The starting design is a 63-residue minibinder set against a bacterial CDP-glucose 4,6-dehydratase.

Target: MAVASARAGNAIGGGDFGHDRLIPDCIRAFAAGRAVSIRYPDSVRPWQHALECLSGYLTLGARLLESGPAFGGGWNFAPLPSGQPWGVRRVVETVAALWGHGAVEQEPGQHPHEAKLLRLDCSKAIQELGWQPRWDVMTALEATVRWYQAWHSGLDAEGLRELTLQQIGEFESAYNE

Starting binder: GNLTITVEYDENGKPTDVDVEADEEVLDYFYVYGFPDRAGEPPEDKDDDREELKQVFEDYIDR

Structure prediction before any mutation:
């Protein structure tokens, strides 16, 4: 018997309408003409597109089934460190710019301590599993906001399906830069 | 999101069974990107989504 546990970074992607999740909260506010208020603007999270996460999970399963129990244990799927960090303010301002008319405000006052930087080390998955990130955070945000724009403009289920399949194809064709 | 895969093997190392546990976030994104004909509709039955994900891995066993 083998047990493998996978942990992925903070997923962003289309079709997420959950509450208290950064991107869906931003989209709901901007679609309603409301500003987004930021509590922890410098917090950095391991943002990545949902397809990165799903690709990792499927790769891990395939290795366990094809190559055996040595692929048990813990695995992380996360973005590679790059350039300037993606803090919450940078993410929200980027989403607002891509959306085209979002307003961003910072909550006044001092707030309880929150972890400023959270990251996952995915080097084991890259070195041992044959998985690697394909999109940077900017590309992930562009794909995500484009999906929400299509949804908000009233594109029906068939049109959203076509866009989603297009984005899957783009992801599958991408090489990690 | 978090996912756990459990695989049983026979005495020759061949897989005989697989099980998957996944957070709701994982199942939600699998629903969107694994079944894009439902894009824009909220998922309604996580047990069905879990069974579809499990089936993806079970198909490898029969290869």
């Amino acid at each position: 018997m083998a047990v493998a546990s996978a942990r992925a970074g903070n997923a962003i992607g289309g079709g997420d309408f959950g509450h208290d999740r950064l991107i869906p909260d931003c989209i709901r506010a901007f679609a309603a003409g409301r500003a987004v208020s930021i509590r922890y603007p410098d917090s950095v999270r391991p943002w990545q597109h949902a397809l990165e996460c799903l690709s990792g999970y499927l790769t891990l399963g395939a290795r366990l089934l094809e190559s055996g129990p040595a692929f048990g244990g813990g695995w992380n799927f996360a973005p590679l460190p790059s350039g300037q960090p993606w803090g919450v303010r940078r993410v929200v301002e980027t989403v607002a710019a891509l959306w085209g008319h979002g307003a961003v405000e910072q909550e006044p006052g001092q707030h309880p301590h929150e972890a400023k930087l959270l990251r996952l080390d995915c080097s084991k998955a890259i070195q041992e599993l044959g998985w690697q990130p394909r999109w940077d955070v900017m590309t992930a945000l562009e794909a995500t906001v484009r999906w929400y724009q299509a949804w908000h403009s009233g594109l029906d289920a068939e049109g959203l399906r076509e866009l989603t399949l297009q984005q899957i194809g783009e992801f599958e064709s991408a090489y990690n830069e | 999101g978090n996912l756990t895969i459990t695989v049983e093997y026979d005495e020759n190392g061949k897989p005989t069974d697989v099980d998957v546990e996944a957070d709701e976030e994982v199942l939600d994104y699998f629903y969107v990107y694994g079944f894009p004909d439902r894009a824009g509709e909220p998922p309604e039955d996580k047990d069905d989504d879990r069974e579809e994900l499990k089936q993806v891995f079970e198909d490898y066993i029969d290869r």

The binder's first strand pairs with the target's Ala2, Ala4, Ala6 and Ala8 through backbone hydrogen bonds. Its first helix presents Tyr29 and Tyr33 to the target's glycine-rich loop and the surface around Ala50, while its second helix covers the target helix bearing Leu58 and Leu65. All structures and outcomes here are computed predictions, not measurements. Each step alters the parent, the best design so far.

The first step is Val7Ala/Tyr60Leu. The binder's Val7 touches the target's Leu64 and Leu65, and Tyr60 meets target Ala62, Leu65 and Glu66. For this variant, predicted binding improves, and it becomes the parent. Ala7 keeps the strand pairing and Leu60 stays against the helix, while binder Val18 and Ile61 now reach target Leu65. Smaller side chains may let the surfaces settle together, though neither substitution can be credited alone.

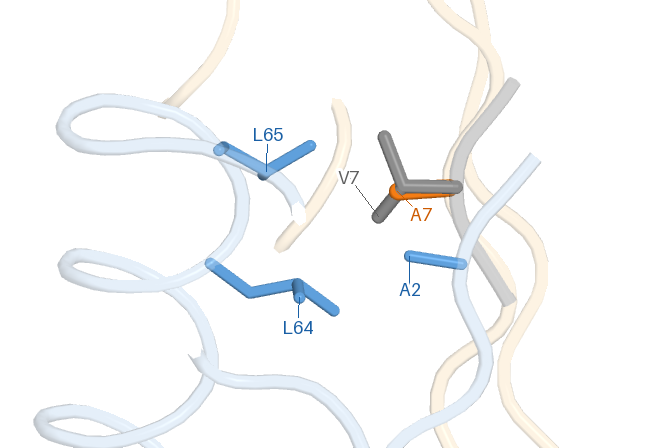
Val7Ala beside target Ala2, Leu64 and Leu65, with the old side chain gray, the new one orange and target residues blue. Only one of the repeated predictions is pictured each time, with dashes for its possible hydrogen bonds; some don't hold up in repeat predictions, and the text doesn't count them.

In Val32Asn/Asp37Glu, the valine rests on target Gly15 and the aspartate forms a salt bridge with target Arg161. The variant is expected to bind on par with the parent, which stays. Asn32 adds a hydrogen bond to the backbone of target Gly14, but Glu37 only grazes the arginine. The changes may cancel, or both may matter little.

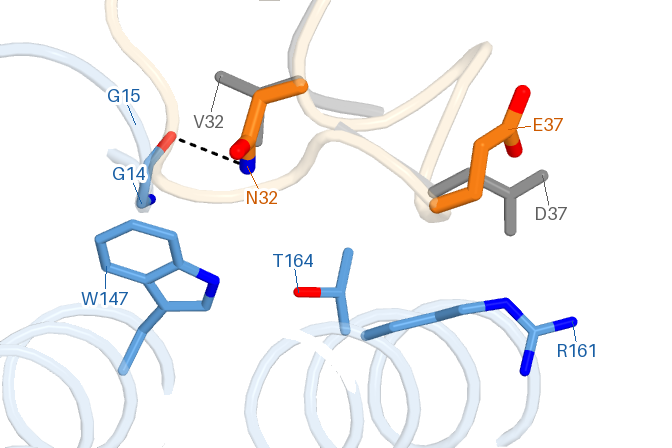
Val32Asn/Asp37Glu near target Gly14, Gly15 and Arg161.

Val26Leu/Leu60Phe enlarges residues lying against target Tyr57 and against target Ala62 and Leu65, respectively. The prediction places it below the parent. Both keep their partners and Phe60 adds target Glu66, but binder Phe57 shifts from target Tyr57 to Leu65. This echoes the starting arrangement, suggesting that a ring at position 60 crowds the helix.

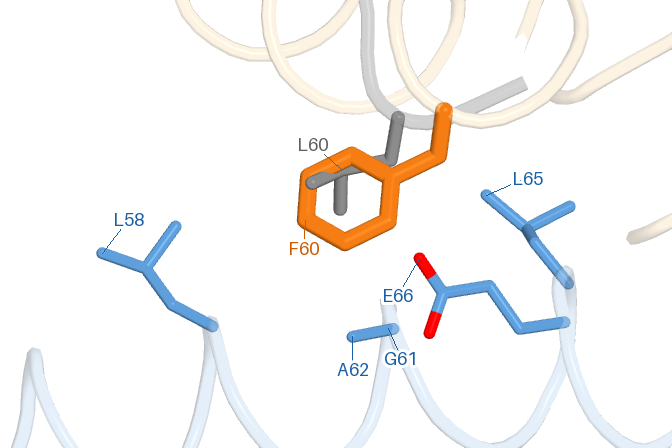
Leu60Phe beside target Ala62, Leu65 and Glu66.

Consider Ala7Gly/Tyr33Gln. Ala7 touches target Leu64, while Tyr33 hydrogen-bonds to the backbone of target Gly14 and nestles among His49, Ala50, Leu51, Leu54, Thr164 and Ile168. The pair worsens predicted binding greatly. Gln33 keeps the hydrogen bond but, of the surrounding side chains, retains only target Leu54; Gly7 loses target Leu64. Glutamine probably cannot fill the ring's space, and glycine may also loosen the strand.

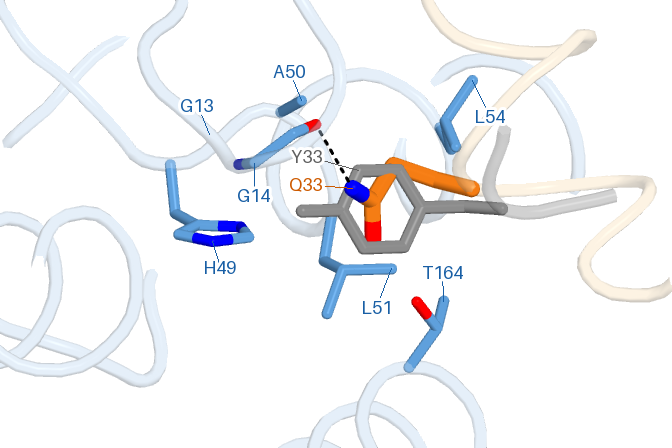
Tyr33Gln among target Gly14, His49, Leu51, Leu54 and Thr164.

Tyr29Phe/Asp37Glu alters the binder's salt bridge to target Arg161 and a tyrosine that hydrogen-bonds to target Asp16 and the Gly13 backbone. Computed binding persists essentially unchanged, and the parent is kept. Phe29 loses those bonds but preserves the ring's contacts, including target Ala11, Ile12 and Ala50, and Glu37 again gives up the bridge. These polar links seem dispensable, perhaps because water competes for them.

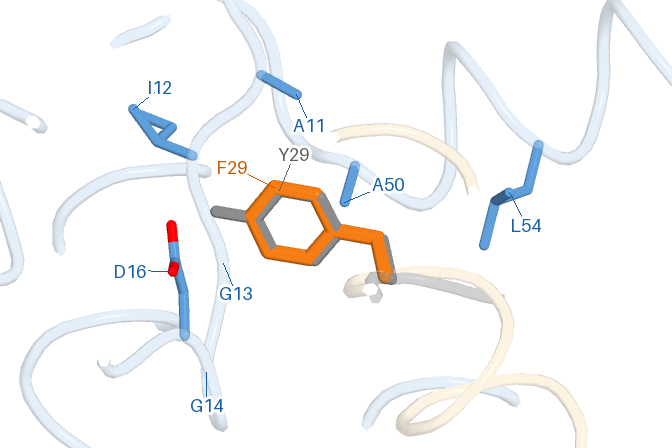
Tyr29Phe beside target Ala11, Gly13, Asp16 and Ala50.

Next comes Tyr9Phe/Phe57Trp. Tyr9 touches target Ala2, Gly68 and Pro69 and hydrogen-bonds to the Leu64 backbone; the binder's Phe57 lies against target Tyr57, Leu58 and Gly61. Binding is expected to be weaker than the parent's. Phe9 loses the hydrogen bond and target Ala2, while Trp57 trades target Tyr57 for Leu65. The missing hydroxyl, the larger ring or both could be responsible.

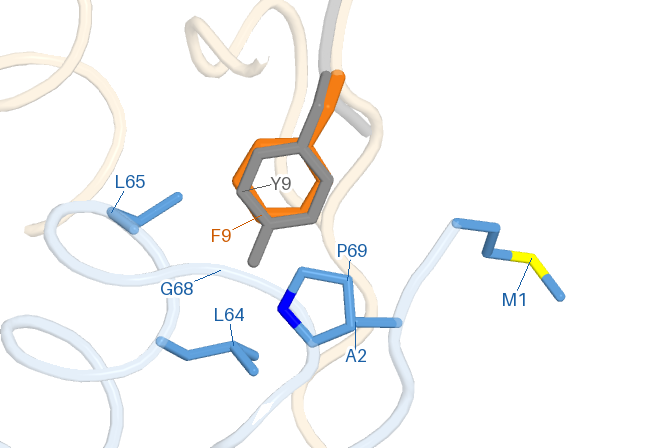
Tyr9Phe near target Leu64, Gly68 and Pro69.

Glu41Asn/Arg63Asp changes loop residues that merely brush target Ala157 and Glu66, respectively. The calculation puts it level with the parent, which remains. Asn41 is just as marginal, and Asp63 has no lasting partner. Even a charge reversal seems tolerable this far toward the rim.

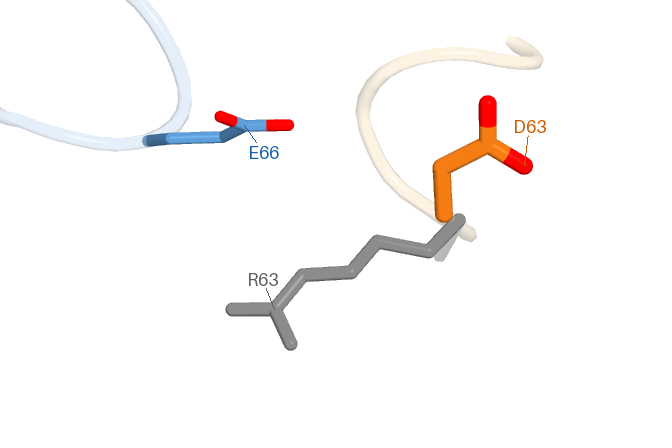
Arg63Asp near target Glu66.

Take Glu25Tyr/Phe30Glu, where Glu25 forms a salt bridge with target Arg21 and Phe30 lightly touches target Leu54. The pair sharply lowers predicted binding. The bridge disappears, both new residues make only glancing contact, and binder Tyr29 loses its bond to target Gly13. Besides the lost charge pairing, a carboxylate beside a leucine is plausibly costly, and removing the ring may unsettle the binder's own core.

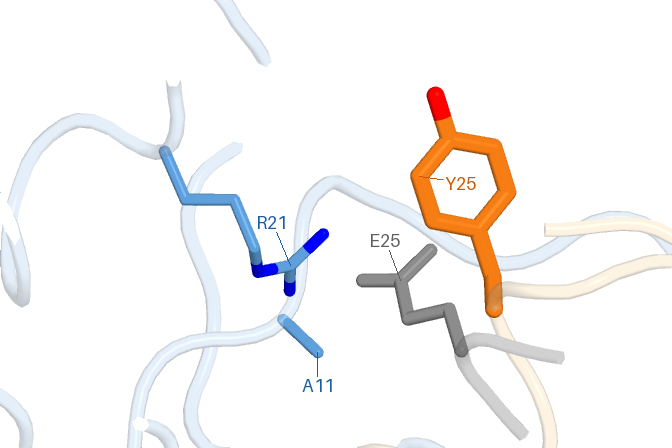
Glu25Tyr near target Ala11 and Arg21.

Tyr9Ile/Phe57Ala removes the binder's rings beside target Pro69 and Gly61. For this variant, modelled binding deteriorates severely. Ile9 reaches only target Met1 and Ala2, Ala57 makes no consistent contact, and binder Ala7 and Leu60 lose target Leu64 and Leu65. The shorter side chains probably leave the target helix poorly covered.

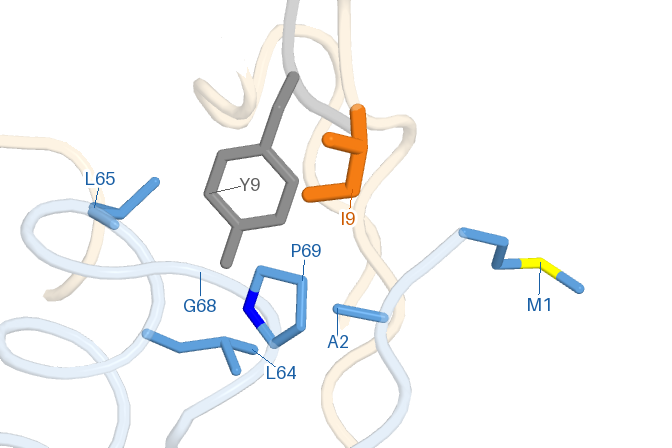
Tyr9Ile with target Met1, Ala2, Leu64 and Pro69.

Tyr9Met/Val18Ala replaces the tyrosine bonded to target Leu64 and a valine touching target Leu65. It is predicted to bind more weakly than the parent. Ala18 still meets the leucine, but Met9 only skims target Leu64, Leu65 and Gly68. Like phenylalanine and isoleucine, methionine cannot supply the hydrogen bond, a possible common cause, although each comes with a second substitution.

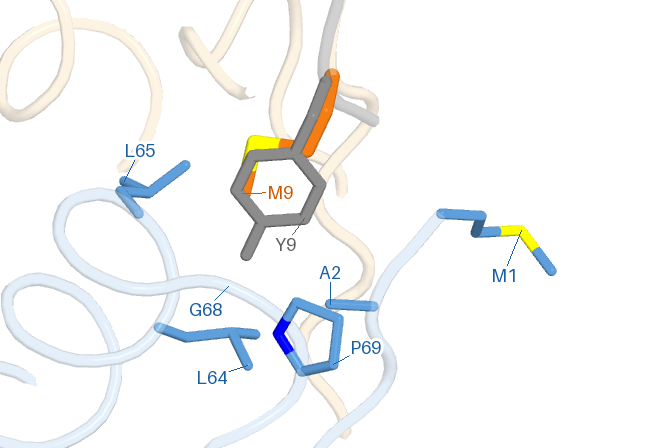
Tyr9Met near target Leu64, Leu65 and Gly68.

In Thr6Val/Phe57Ser, the threonine touches target Met1 and the phenylalanine covers target Tyr57, Leu58 and Gly61. The prediction places the variant far below the parent. Val6 keeps target Met1 and adds Val3, whereas Ser57 loses steady contact. The parallel with alanine points to the missing ring as the likelier cause.

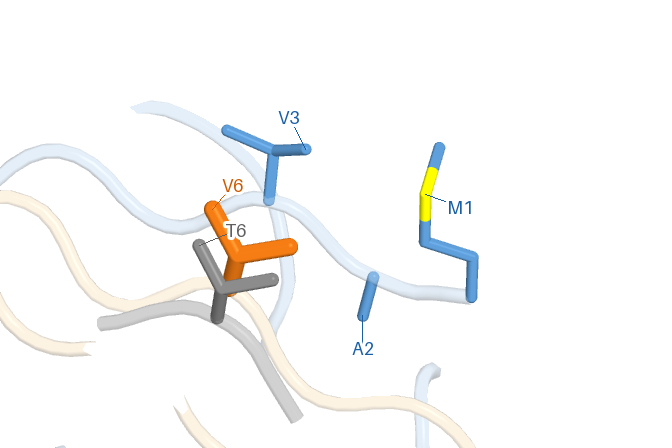
Thr6Val beside target Met1, Ala2 and Val3.

Now consider Pro36Phe/Ile61Arg. Pro36 lies against target Thr164 and Leu165, and Ile61 against target Leu65. The pair improves predicted binding and is carried forward in the new parent. Arg61 keeps the leucine contact, presumably through its aliphatic stem, yet Phe36 has no steady partner. The pose shifts: binder Tyr29 gains target Leu54 while losing Ile12 and its bond to Asp16, and Phe30 gains target Leu54 and Tyr57. The benefit may come from this reseating, since the new side chains' own contacts do not explain it.

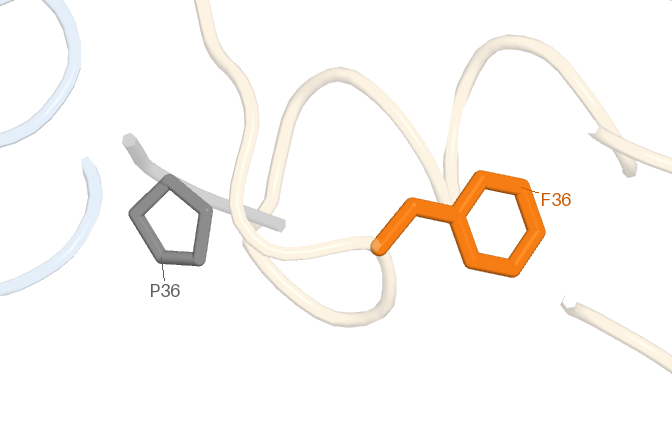
Pro36Phe, with the old binder laid onto the new pose and no target residue close enough to draw.

Arg38Lys/Leu60Tyr changes an arginine that grazes target Arg161 and a leucine now resting on target Gly61. Modelled binding deteriorates greatly. Lys38 has no stable contact, Tyr60 moves to target Leu58, and binder Ala7, Val32 and Ala39 lose target Leu64, Trp147 and Arg161, respectively. Although binder Arg63 gains a salt bridge to target Glu172, a ring at position 60 again seems to disturb the fit.

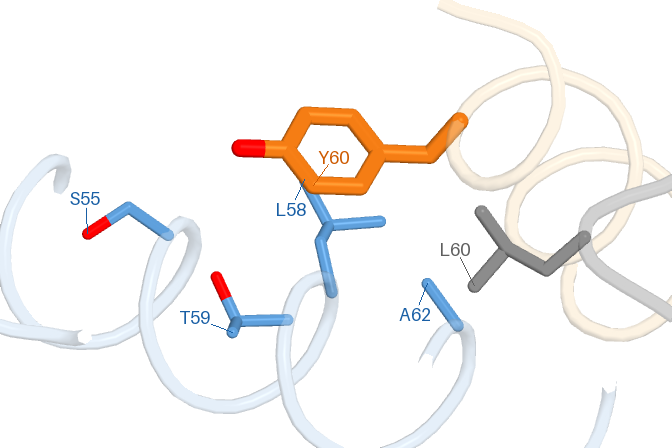
Leu60Tyr near target Leu58 and Ala62, with the old binder laid onto the new pose.

In Thr4Ser/Pro15Phe, Thr4 skims target Val3, Ala4 and Ser5, and Pro15 touches target Leu65. Weaker binding than the parent's is expected. The new residues keep those partners, but binder Arg61 loses target Leu65, and Val32 and Glu41 lose target Trp147 and Phe17. Local contacts explain little; the proline may help shape its loop.

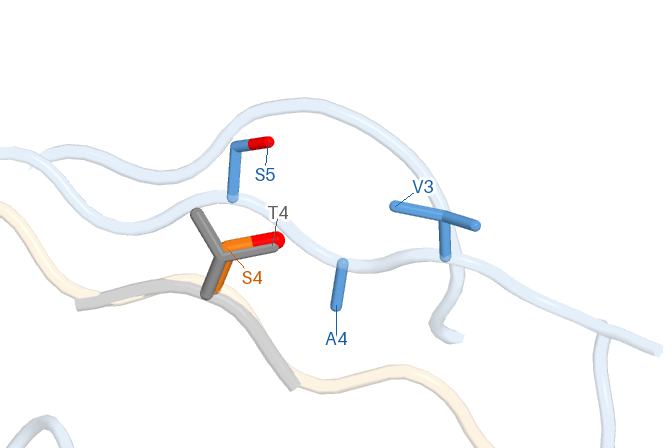
Thr4Ser opposite target Val3, Ala4 and Ser5.

Asn2Thr/Leu3Ser alters an asparagine loosely facing target Ala6, Arg7 and Tyr57, and a leucine that pairs with target Ala6 and leans on Tyr57. The calculation ranks it well below the parent. Thr2 remains peripheral and Ser3 keeps both partners, but binder Gly1 loses its hydrogen bond to target Tyr57. Serine probably offers that ring too little nonpolar surface.

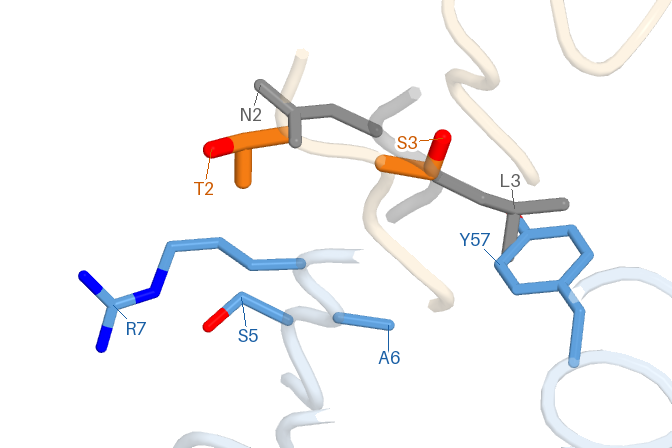
Asn2Thr/Leu3Ser beside target Ser5, Ala6, Arg7 and Tyr57.

Take Gly40Pro/Glu41Lys, in which the glycine brushes target Trp147, Ala157 and Leu160, and the glutamate now touches target Phe17. The pair worsens predicted binding. Pro40 settles on target Ala157, but Lys41 finds no steady partner, and binder Val32 and Ala39 lose target Trp147 and Arg161. A stiffer backbone or the reversed charge may displace the loop.

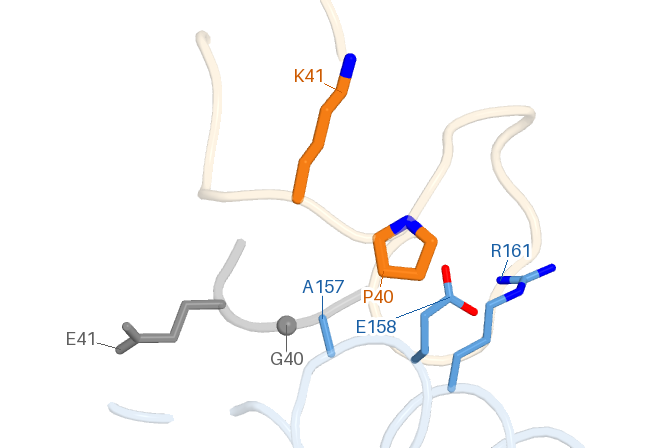
Gly40Pro/Glu41Lys near target Ala157, Glu158 and Arg161, with the old binder laid onto the new pose.

Val18Pro/Leu60Gln replaces residues touching target Leu65 and Gly61, respectively. For this variant, predicted binding falls steeply. Pro18 keeps its partner and Gln60 hydrogen-bonds to the backbone of target Leu58, but binder Val32, Ala39 and Glu41 lose contacts with the target. Proline lacks the amide hydrogen used in strand pairing and may distort the binder's sheet, while glutamine may suit this nonpolar surface poorly.

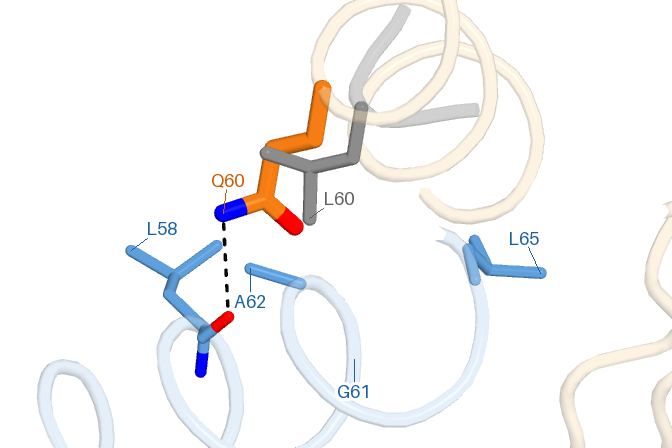
Leu60Gln beside target Leu58, Gly61 and Leu65.

The best design overall carries Val7Ala/Pro36Phe/Tyr60Leu/Ile61Arg. It is predicted to bind far better than the start, with a confidently modelled interface.

Final binder: GNLTITAEYDENGKPTDVDVEADEEVLDYFYVYGFFDRAGEPPEDKDDDREELKQVFEDLRDR

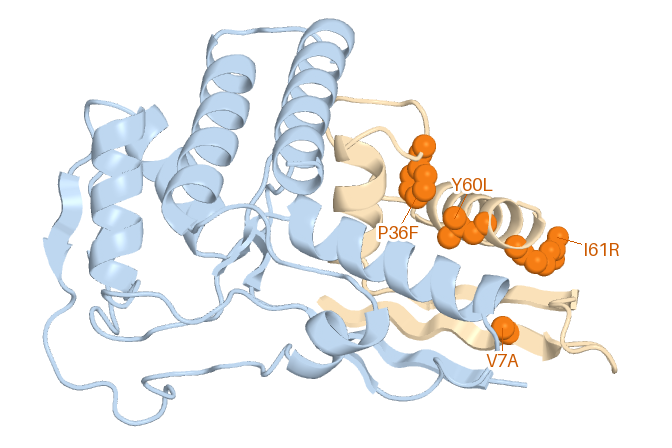
The whole final complex, with the target pale blue, the binder pale orange and the side chains that differ from the start as orange spheres.

Because substitutions come in pairs, the preferences at single positions are inferences. The predictions favor a binder strand paired with target Ala2 through Ala8, carrying leucine at position 3, a small alanine at 7 and a tyrosine at 9 whose hydroxyl can reach the target's Leu64 backbone. They favor aromatic rings at binder positions 29, 30, 33 and 57 over the largely nonpolar surface from target Ala50 to Gly61, with the hydroxyl at 29 apparently optional and Glu25 retained opposite target Arg21. Binder position 60 does best with leucine, and Phe36 and Arg61 are favored together.

The predictions disfavor small residues or tryptophan at binder position 57, rings or glutamine at 60, polar replacements at 3, 30 or 33, and new prolines at 18 or 40. Rim charges such as binder Asp37 and Arg63 appear negotiable, and an added hydrogen bond or salt bridge seems unable to make up for disturbed nonpolar packing.